The target is a methylamine utilization protein from Rhodospirillales.

Target sequence: MRKAIALLTMGLITVGSTVWACSIVVEQRNRSFLQKEISIKIGDKVIFVNSDDYGHNVYSETDGSSFDIGLQEPGERLSVVFDTPGTVEVKCRIHPRMQLTVEVVE

Starting antibody Fv, numbered sequentially along each chain: VH: EVQLLESGGGLVQPGGSLRLTCATSGFTLSKYPMSWVRQAPGKGLEWVSSYLEGLEGIYYADSVKGRFTISRDNSKSTLSLHMNSLRAEDSALYFCAKGSNPRSAVGPFDSWGQGTLVTVSS VL: DIQMTQSPSTLSASVGDRVTITCRASQSVFIFVAWYQQKPGKAPKLLIYTASKLQSGVPSRFSGSGSGTEFTLTISSLQPDDFATYYCQHNWYRPRTFGQGTKVEIK

This is the structural model for those sequences.
């Protein structure tokens, strides 16, 4: 017999609404992403914040997860939704040594 | 097949208002960057406004900021440009254009409508 | 704002000619330049994106090159269908400005 009737109901509510709205902030400062690696769930949003006084960029060429936000001026906050599971390598075109690894899990 | 069809253009006096509408089909409107681009008679292309929700947001050319408002109705698959305080310099053919990549702000405009003509004349 | 300057403004050519149009950005836009063709009374048509990639359905006589601030559109052997106005555009930042256009006319 399944004892999970209440757990299924709570699990469905949690998966259906709360998890899809989760956001994490990644700050860019001193030509670095402050985090070197983050772990997020499929559908989570990452908000990239340029805290330097010069331009940045956020992009990835990881197969199946490519994106590019273009130029990010000082103080701009731009977000990316990660919908594909796996490891995504995130970089900056202006500062090639900047790198962030985003692990996207179920 | 992607299709974009602009409407709502016409003749209007300076200071008047118009609402342009772009009917879209063949893609999920809410997922793609959308833009308005205009072309005055005998002139080149001029970017007017873009709707890049989830990326850069909503932006306007300086020449139209405060007077034009871009909006999107995903349930009707329409993009709109509400134009107020129209000037002679706003006379142009207005195109609706689709961005090519839902995840990237750097994508080109890969699909265009035929345009709707706006004439602002005293 | 990033300005895009095309050269030449007008170009006279014959069928079979090699045509080269250049576009200069006022600051680096990396590879994020697109080229469009426009015929009178028609909407623009995407030819080239990310500086050098050919849009599906565009004839292989069209090619693009460049990065940073200097970009080129080339038509290797001009055809009657190619008499049109050509625009470059950057997509690196807002506003996504266009060049002023290059009209390719029959000689």
């Amino acid at each position: 017999m399944r004892k999970a009737i209440a757990l299924l109901t709570m699990g469905l509510i949690t998966v259906g609404s709360t998890v899809w709205a989760c956001s994490i902030v990644v700050e860019q400062r001193n030509r670095s992403f402050l985090q070197k690696e983050i772990s997020i769930k499929i559908g989570d949003k990452v908000i990239f914040v340029n805290s330097d006084d010069y331009g940045h960029n956020v992009y990835s060429e990881t197969d199946g997860s490519s994106f590019d936000i273009g130029l990010q001026e000082p103080g701009e906050r731009l977000s990316v939704v990660f919908d594909t599971p796996g490891t995504v390598e995130v970089k900056c075109r202006i500062h090639p040594r900047m790198q962030l690894t985003v692990e996207v899990v179920e | 097949e992607v299709q974009l069809l602009e409407s709502g253009g016409g003749l209007v006096q300076p200071g008047g208002s118009l609402r342009l509408t772009c009917a879209t089909s063949g893609f999920t409107l809410s997922k793609y960057p959308m833009s308005w681009v205009r072309q005055a008679p005998g002139k080149g292309l001029e970017w007017v406004s873009s709707y890049l929700e989830g990326l850069e947001g909503i932006y306007y050319a300086d020449s139209v900021k405060g007077r034009f408002t871009i909006s999107r109705d995903n349930s009707k698959s329409t993009l709109s440009l509400h134009m107020n305080s129209l000037r002679a310099e706003d006379s142009a053919l207005y195109f609706c254009a689709k961005g090519s990549n839902p995840r990237s702000a750097v994508g080109p405009f890969d699909s265009w409508g035929q345009g709707t003509l706006v004439t602002v004349s005293s | 704002d990033i300005q895009m300057t095309q050269s030449p403004s007008t170009l006279s050519a014959s069928v079979g000619d090699r045509v080269t149009i250049t576009c200069r950005a006022s600051q680096s836009v990396f590879i994020f330049v697109a080229w469009y063709q426009q015929k009178p009374g028609k909407a623009p048509k995407l030819l080239i994106y990310t500086a050098s990639k050919l849009q599906s359905g565009v004839p292989s006589r069209f090619s693009g090159s460049g990065s940073g601030t200097e970009f080129t559109l080339t038509i290797s052997s001009l055809q009657p269908d190619d008499f049109a106005t050509y625009y470059c555009q950057h997509n690196w930042y807002r506003p996504r400005t266009f060049g002023q256009g290059t009209k390719v006319e029959i000689k």

Every structure and outcome here is a computed prediction, not a laboratory measurement.

We begin with heavy L55F + light W92Q + light Y93F. Heavy Leu55 only grazes the target. Light Trp92 lies against target Asn57, Gly70, Leu71, Arg93 and Ile94, with a backbone hydrogen bond to Leu71, and light Tyr93 hydrogen-bonds to target Glu76. This candidate ranks far lower than the start, which remains our parent sequence. No reliable pose emerges, perhaps because glutamine cannot cover the indole's broad footprint.

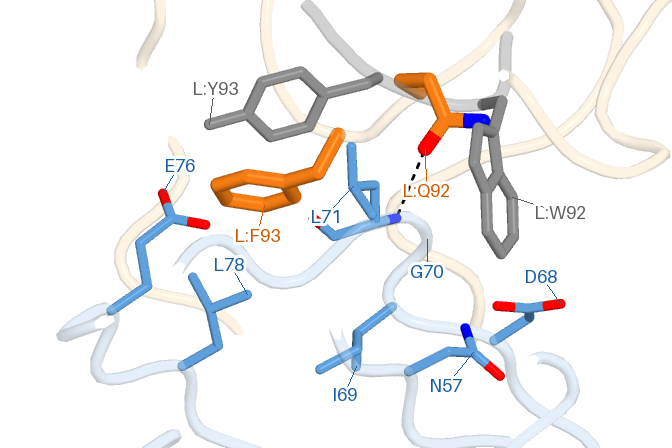
Light W92Q + Y93F near target Leu71 and Glu76, with old side chains gray, new ones orange and target residues blue. Here and below, any dashes link polar atoms that lie close in one sampled model; the discussion ignores those that don't recur across predictions.

Next comes light F32W + W92T + R94H. Light Phe32 rests on target Arg93, as does light Trp92, while light Arg94 forms a salt bridge with target Glu76. The modelled interface deteriorates sharply, and the antibody has no dependable placement. Threonine offers little surface and histidine is mostly uncharged, so both packing and charge pairing may suffer.

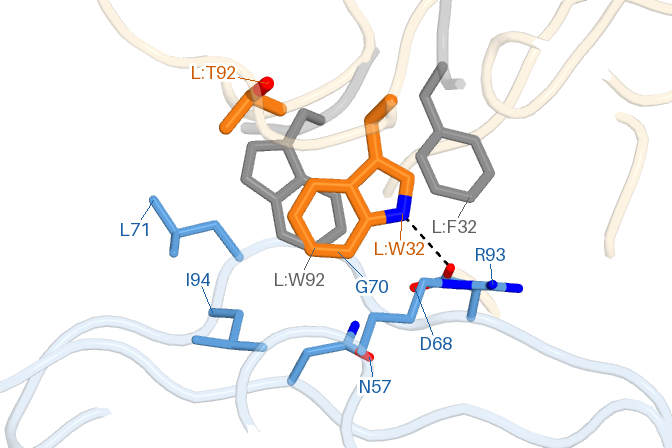
Light W92T + F32W beside target Leu71, Arg93 and Ile94.

Now take heavy G54I + L55Y + R103A. Heavy Gly54 hydrogen-bonds through its backbone to target Ser79, next to the loosely engaged heavy Leu55. Heavy Arg103 contacts target Phe67 and hydrogen-bonds to the backbone of Ser66 and Val81. The combination is predicted to be neutral, so the parent sequence stays. Heavy Ile54 and Ala103 make only glancing contact, but heavy Tyr55 settles against target Ile69 and Leu78, possibly offsetting the lost hydrogen bonds.

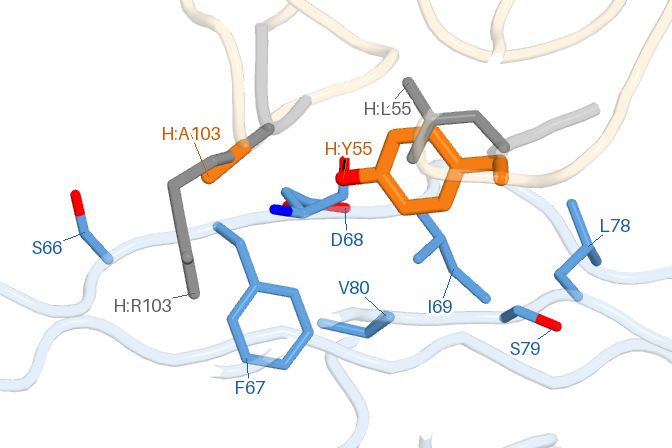
Heavy R103A + L55Y with target Phe67, Ile69 and Leu78.

Heavy L55W + heavy R103F + light F30Y revisits the grazing leucine and the hydrogen-bonding arginine, and alters a light-chain ring lying on target Arg93 and Ile94. It underperforms badly in silico, without a trustworthy pose. Since alanine was tolerated at heavy 103 in the previous combination, added bulk seems a likelier cause than the missing arginine alone.

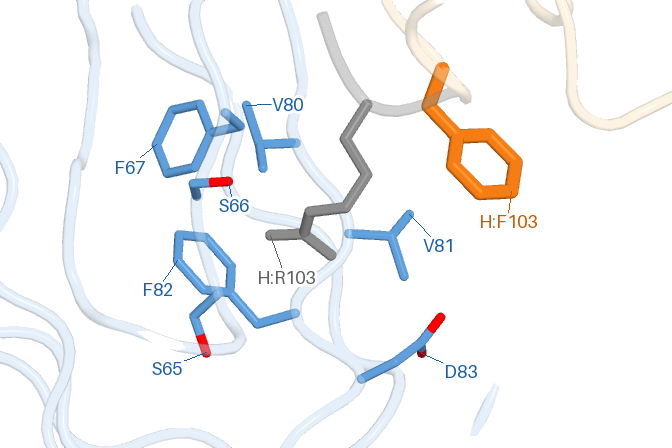
Heavy R103F, laid onto the parent pose, near target Ser66, Phe67 and Val81.

In heavy L55R + light F30E + light W92H, the same leucine changes along with two rings that cover target Arg93 and Ile94. The mutations are predicted to destabilize the complex severely, and the binding mode is unresolved. Glutamate might pair with an arginine, but this patch may depend more on broad aromatic surface.

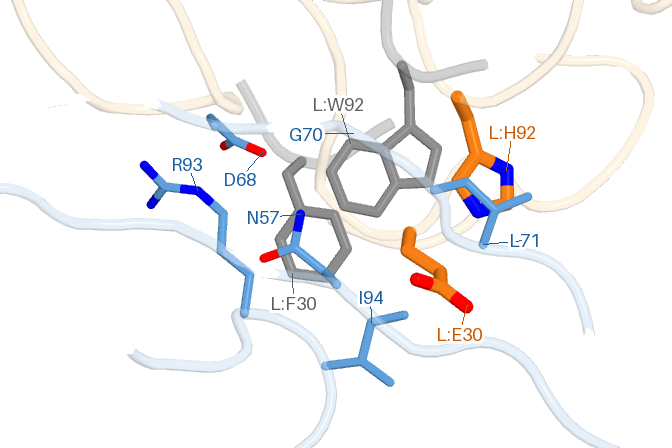
Light W92H + F30E around target Leu71, Arg93 and Ile94.

Our next candidate is heavy R103H + heavy S104N + light F32W. Beside heavy Arg103 and its bonds to the target backbone, heavy Ser104 hydrogen-bonds to the backbone of target Asp68; light Phe32 touches target Arg93. The result ranks much lower and cannot be placed with confidence. Changing adjacent hydrogen-bonding residues may unsettle CDR-H3, though the larger light-chain ring could also contribute.

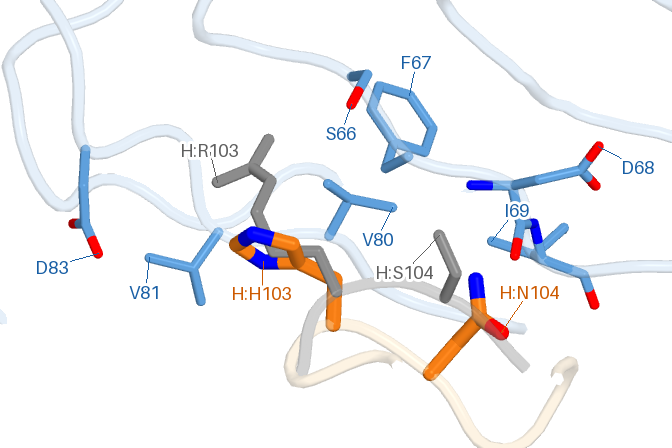
Heavy R103H + S104N, overlaid on the parent pose, by target Ser66, Asp68 and Val81.

Consider heavy G54A + S104R + V106W. The glycine bonds to target Ser79, while the serine and valine both sit against target Asp68. This set is predicted to be strongly deleterious. With no convincing pose, we can only suspect that arginine and tryptophan crowd the approach to that aspartate.

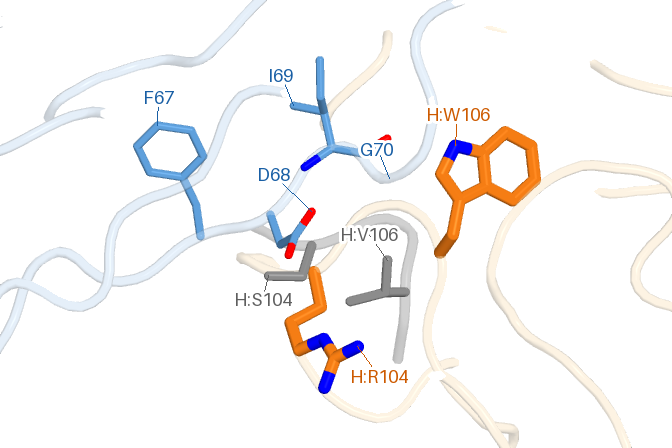
Heavy V106W + S104R, placed on the parent pose, near target Asp68 and Ile69.

We turn to heavy P33L + A105F + G107A. Heavy Pro33 and Gly107 have no steady target contact, while heavy Ala105 touches target Ile69 and pairs backbone to backbone with Asp68. The modelled interface improves, and this becomes the parent sequence. Heavy Phe105 keeps alanine's contacts, and the other two positions still make none. Elsewhere, heavy Gly54 and Arg103 gain backbone pairing with target Val81 and Asp68 respectively, although hydrogen bonds from heavy Arg103 to target Ser66 and heavy Ser104 to target Asp68 disappear. The loops may be better seated, but no single mutation can take the credit.

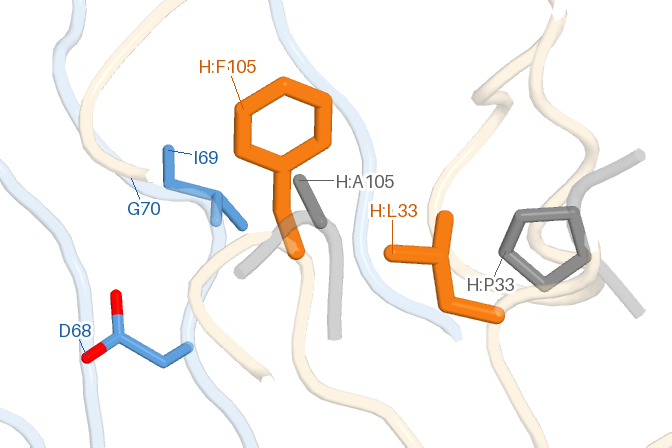
Heavy A105F + P33L, with target Asp68, Ile69 and Gly70.

On this background comes heavy E56Y + heavy F105K + light W92M. Heavy Glu56 brushes target Ser79, heavy Phe105 engages target Asp68 and Ile69, and light Trp92 spans the patch around target Leu71. The candidate underperforms by a wide margin in silico. The pose shifts, heavy Tyr56 finds no lasting partner, and light Met92 retains only packing on target Leu71. Heavy Lys105 preserves the earlier contacts, so the shrunken light-chain footprint is a plausible cause.

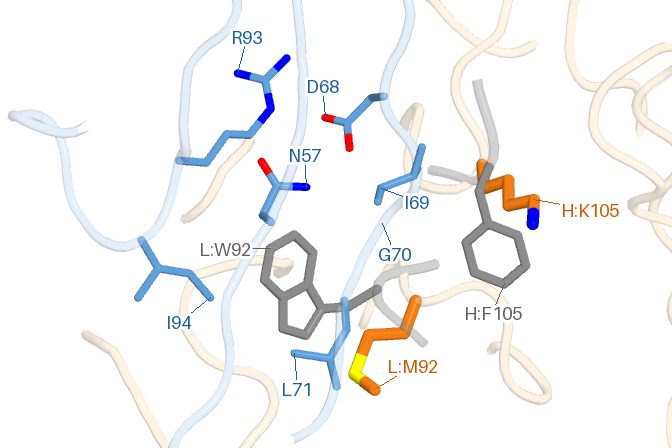
Light W92M + heavy F105K near target Asp68, Ile69 and Leu71.

Then we have heavy L55P + heavy S104T + light Y93W. Heavy Leu55 now nestles against target Phe67, Ile69 and Val80, and heavy Ser104 skims target Asp68. Light Tyr93 contacts target Leu71 and Glu73 and bonds to Glu76. A large destabilization is predicted. Light Trp93 bonds to target Glu73 instead, and heavy Thr104 stays peripheral. Heavy Pro55 loses contact and neighboring Gly54 releases target Val81, suggesting that proline distorts CDR-H2.

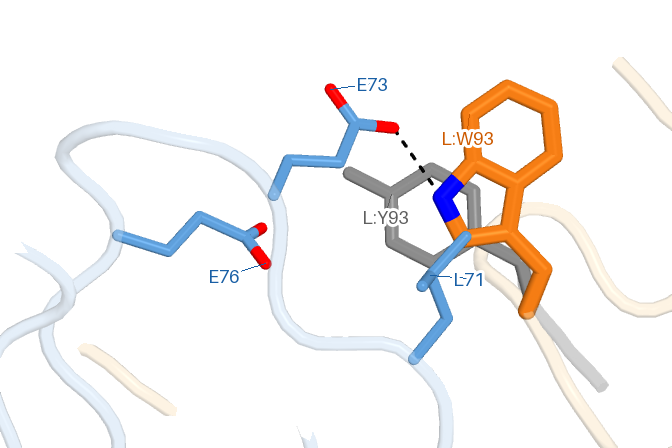
Light Y93W beside target Leu71, Glu73 and Glu76.

Heavy E56D + heavy F105I + light Y93K changes the glutamate brushing target Ser79, the ring on target Ile69 and the tyrosine bonded to target Glu76. It outperforms the parent sequence in silico and replaces it. Heavy Asp56 hydrogen-bonds to both the backbone and side chain of target Ser79, and heavy Ile105 maintains the existing contacts. Light Lys93 forms a salt bridge with target Glu73, while light Arg94 trades target Glu76 for Leu78 and the Ile69 backbone. A shorter acid and a positive charge facing an acidic loop probably both help.

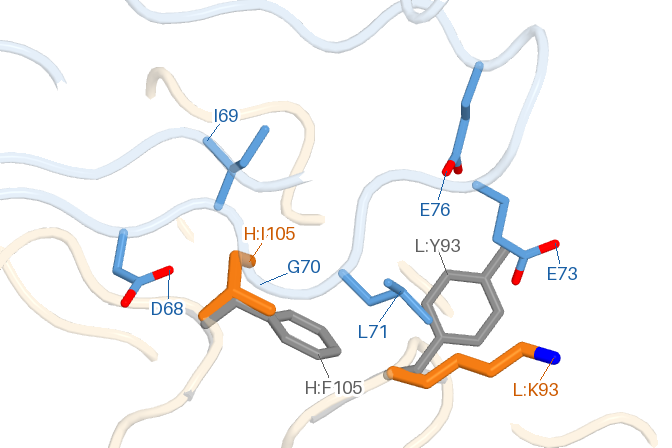
Light Y93K + heavy F105I with target Ile69, Glu73 and Glu76.

In heavy G54I + heavy L55Y + light F32Y, the glycine pairs with the backbone of target Val81, the leucine contacts target Phe67 and Ile69, and the phenylalanine lies on target Arg93. The ranking falls steeply. Light Tyr32 adds hydrogen bonds to target Asp68 and Arg93, but heavy Ile54 merely packs against target Val81, heavy Tyr55 moves to the Ser79–Val81 strand, and heavy Asp56 loses its bond to the target Ser79 backbone. The same heavy pair was tolerated earlier, so its cost probably depends on context.

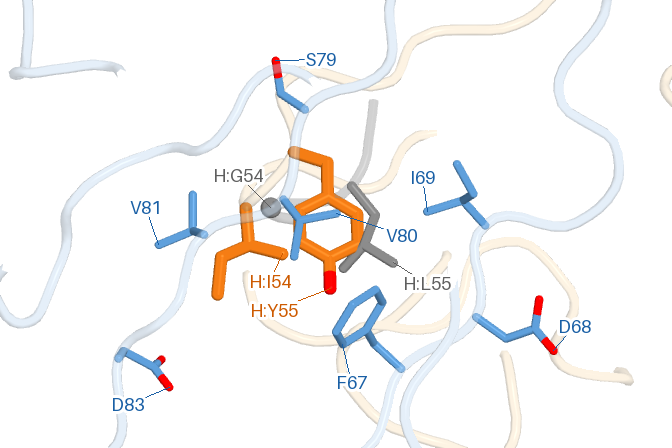
Heavy L55Y + G54I near target Phe67, Ser79 and Val81.

Next is heavy I105M + light K93L + light R94W, replacing the isoleucine on target Ile69, the lysine paired with target Glu73 and the arginine bonded to the target Ile69 backbone. The predicted effect is highly deleterious. Heavy Met105 keeps its contacts, but light Leu93 touches only target Leu71, and light Trp94 has no steady partner. Removing both positive charges near the target's glutamates is a likely explanation.

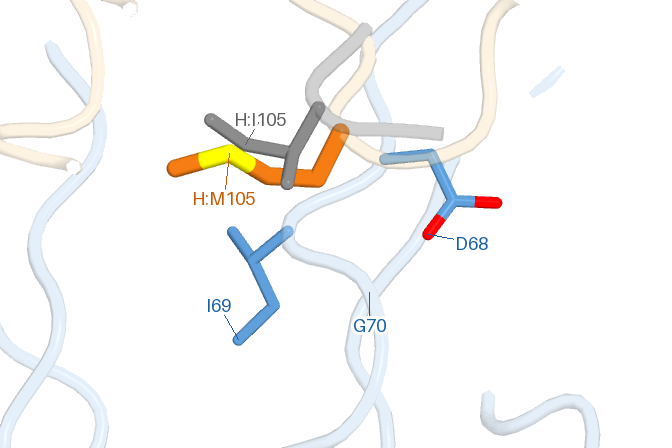
Heavy I105M by target Asp68, Ile69 and Gly70.

With heavy K31T + L55Y + V106F, we alter a lysine lacking stable contact, the leucine on target Phe67 and Ile69, and the valine on target Asp68. The modelled interface deteriorates greatly, leaving no credible pose. As with tryptophan earlier, a ring at heavy 106 may be too large.

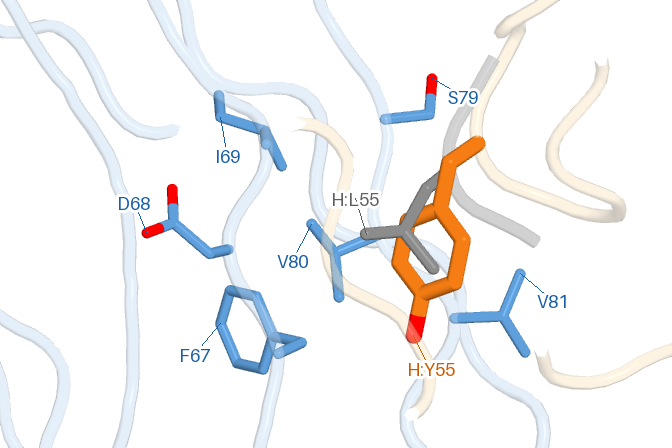
Heavy L55Y near target Phe67, Ile69 and Val80.

Heavy R103K + light F30D + light F32L changes the arginine engaging target Phe67, Asp68 and Val81, and both phenylalanines on target Arg93. This candidate ranks well below the parent sequence, by a large margin. Heavy Lys103 retains the bond to target Val81 and gains a salt bridge with Asp83, but leaves Phe67 and Asp68. Light Asp30 and Leu32 scarcely reach target Arg93, which may prefer flat rings against its guanidinium group.

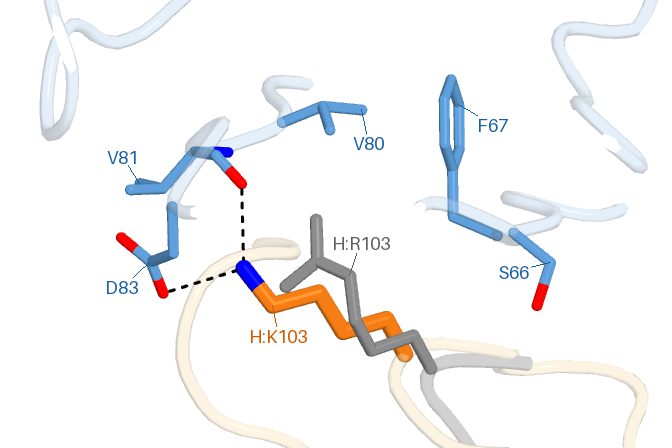
Heavy R103K among target Phe67, Val81 and Asp83.

Now consider heavy L55H + heavy S104H + light R94F. The leucine rests on target Phe67 and Ile69, the serine skims target Asp68, and the arginine holds target Ile69 and Leu78. The set is predicted to destabilize the complex substantially. Heavy His104 gains packing on target Ser66 and Phe67, but heavy His55 only brushes target Ser79 and light Phe94 disengages. Heavy Gly54 and Asp56 also lose bonds to the target backbone, suggesting that CDR-H2 slips from its strand.

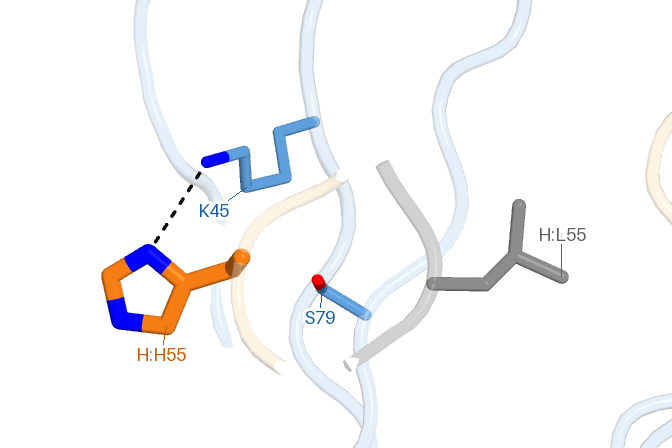
Heavy L55H, with the old binder laid onto the new pose, near target Lys45 and Ser79.

The best design overall carries heavy P33L + E56D + A105I + G107A and light Y93K. It ranks far higher than the start, with a confidently predicted interface.

Final sequence: VH: EVQLLESGGGLVQPGGSLRLTCATSGFTLSKYLMSWVRQAPGKGLEWVSSYLEGLDGIYYADSVKGRFTISRDNSKSTLSLHMNSLRAEDSALYFCAKGSNPRSIVAPFDSWGQGTLVTVSS VL: DIQMTQSPSTLSASVGDRVTITCRASQSVFIFVAWYQQKPGKAPKLLIYTASKLQSGVPSRFSGSGSGTEFTLTISSLQPDDFATYYCQHNWKRPRTFGQGTKVEIK

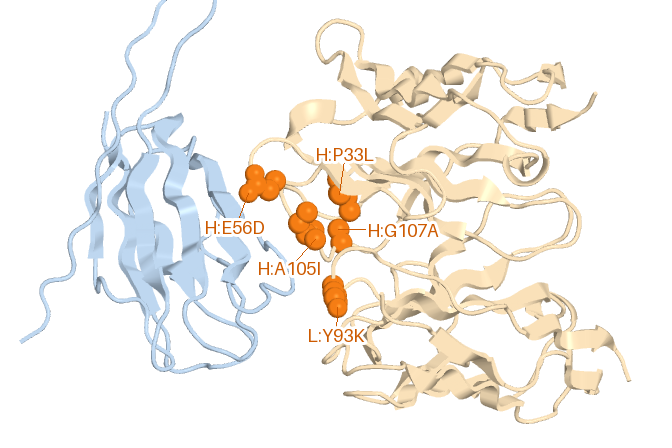
The final complex, with the target pale blue, the binder pale orange and side chains that differ from the start as orange spheres.

So what does this target want? Mutations always came in groups, so preferences at single positions are inferences. The predictions favor hydrogen bonds to exposed target backbone: heavy Gly54 to Val81, heavy Asp56 to Ser79, and heavy Arg103 and Ile105 to Asp68. Around those bonds they favor compact hydrophobic side chains, with heavy Leu55 and Ile105 on target Ile69 and heavy Val106 against target Asp68.

On the light chain, they favor Trp92 across the target Leu71 patch, aromatic rings at 30 and 32 against target Arg93, and long positive side chains at 93 and 94, reaching target Glu73 and the Ile69 backbone. They argue against shrinking light Trp92, stripping those charges, putting proline at heavy 55 or enlarging heavy 104 and 106. Here, a new side-chain contact seldom appears to repay the loss of backbone pairing.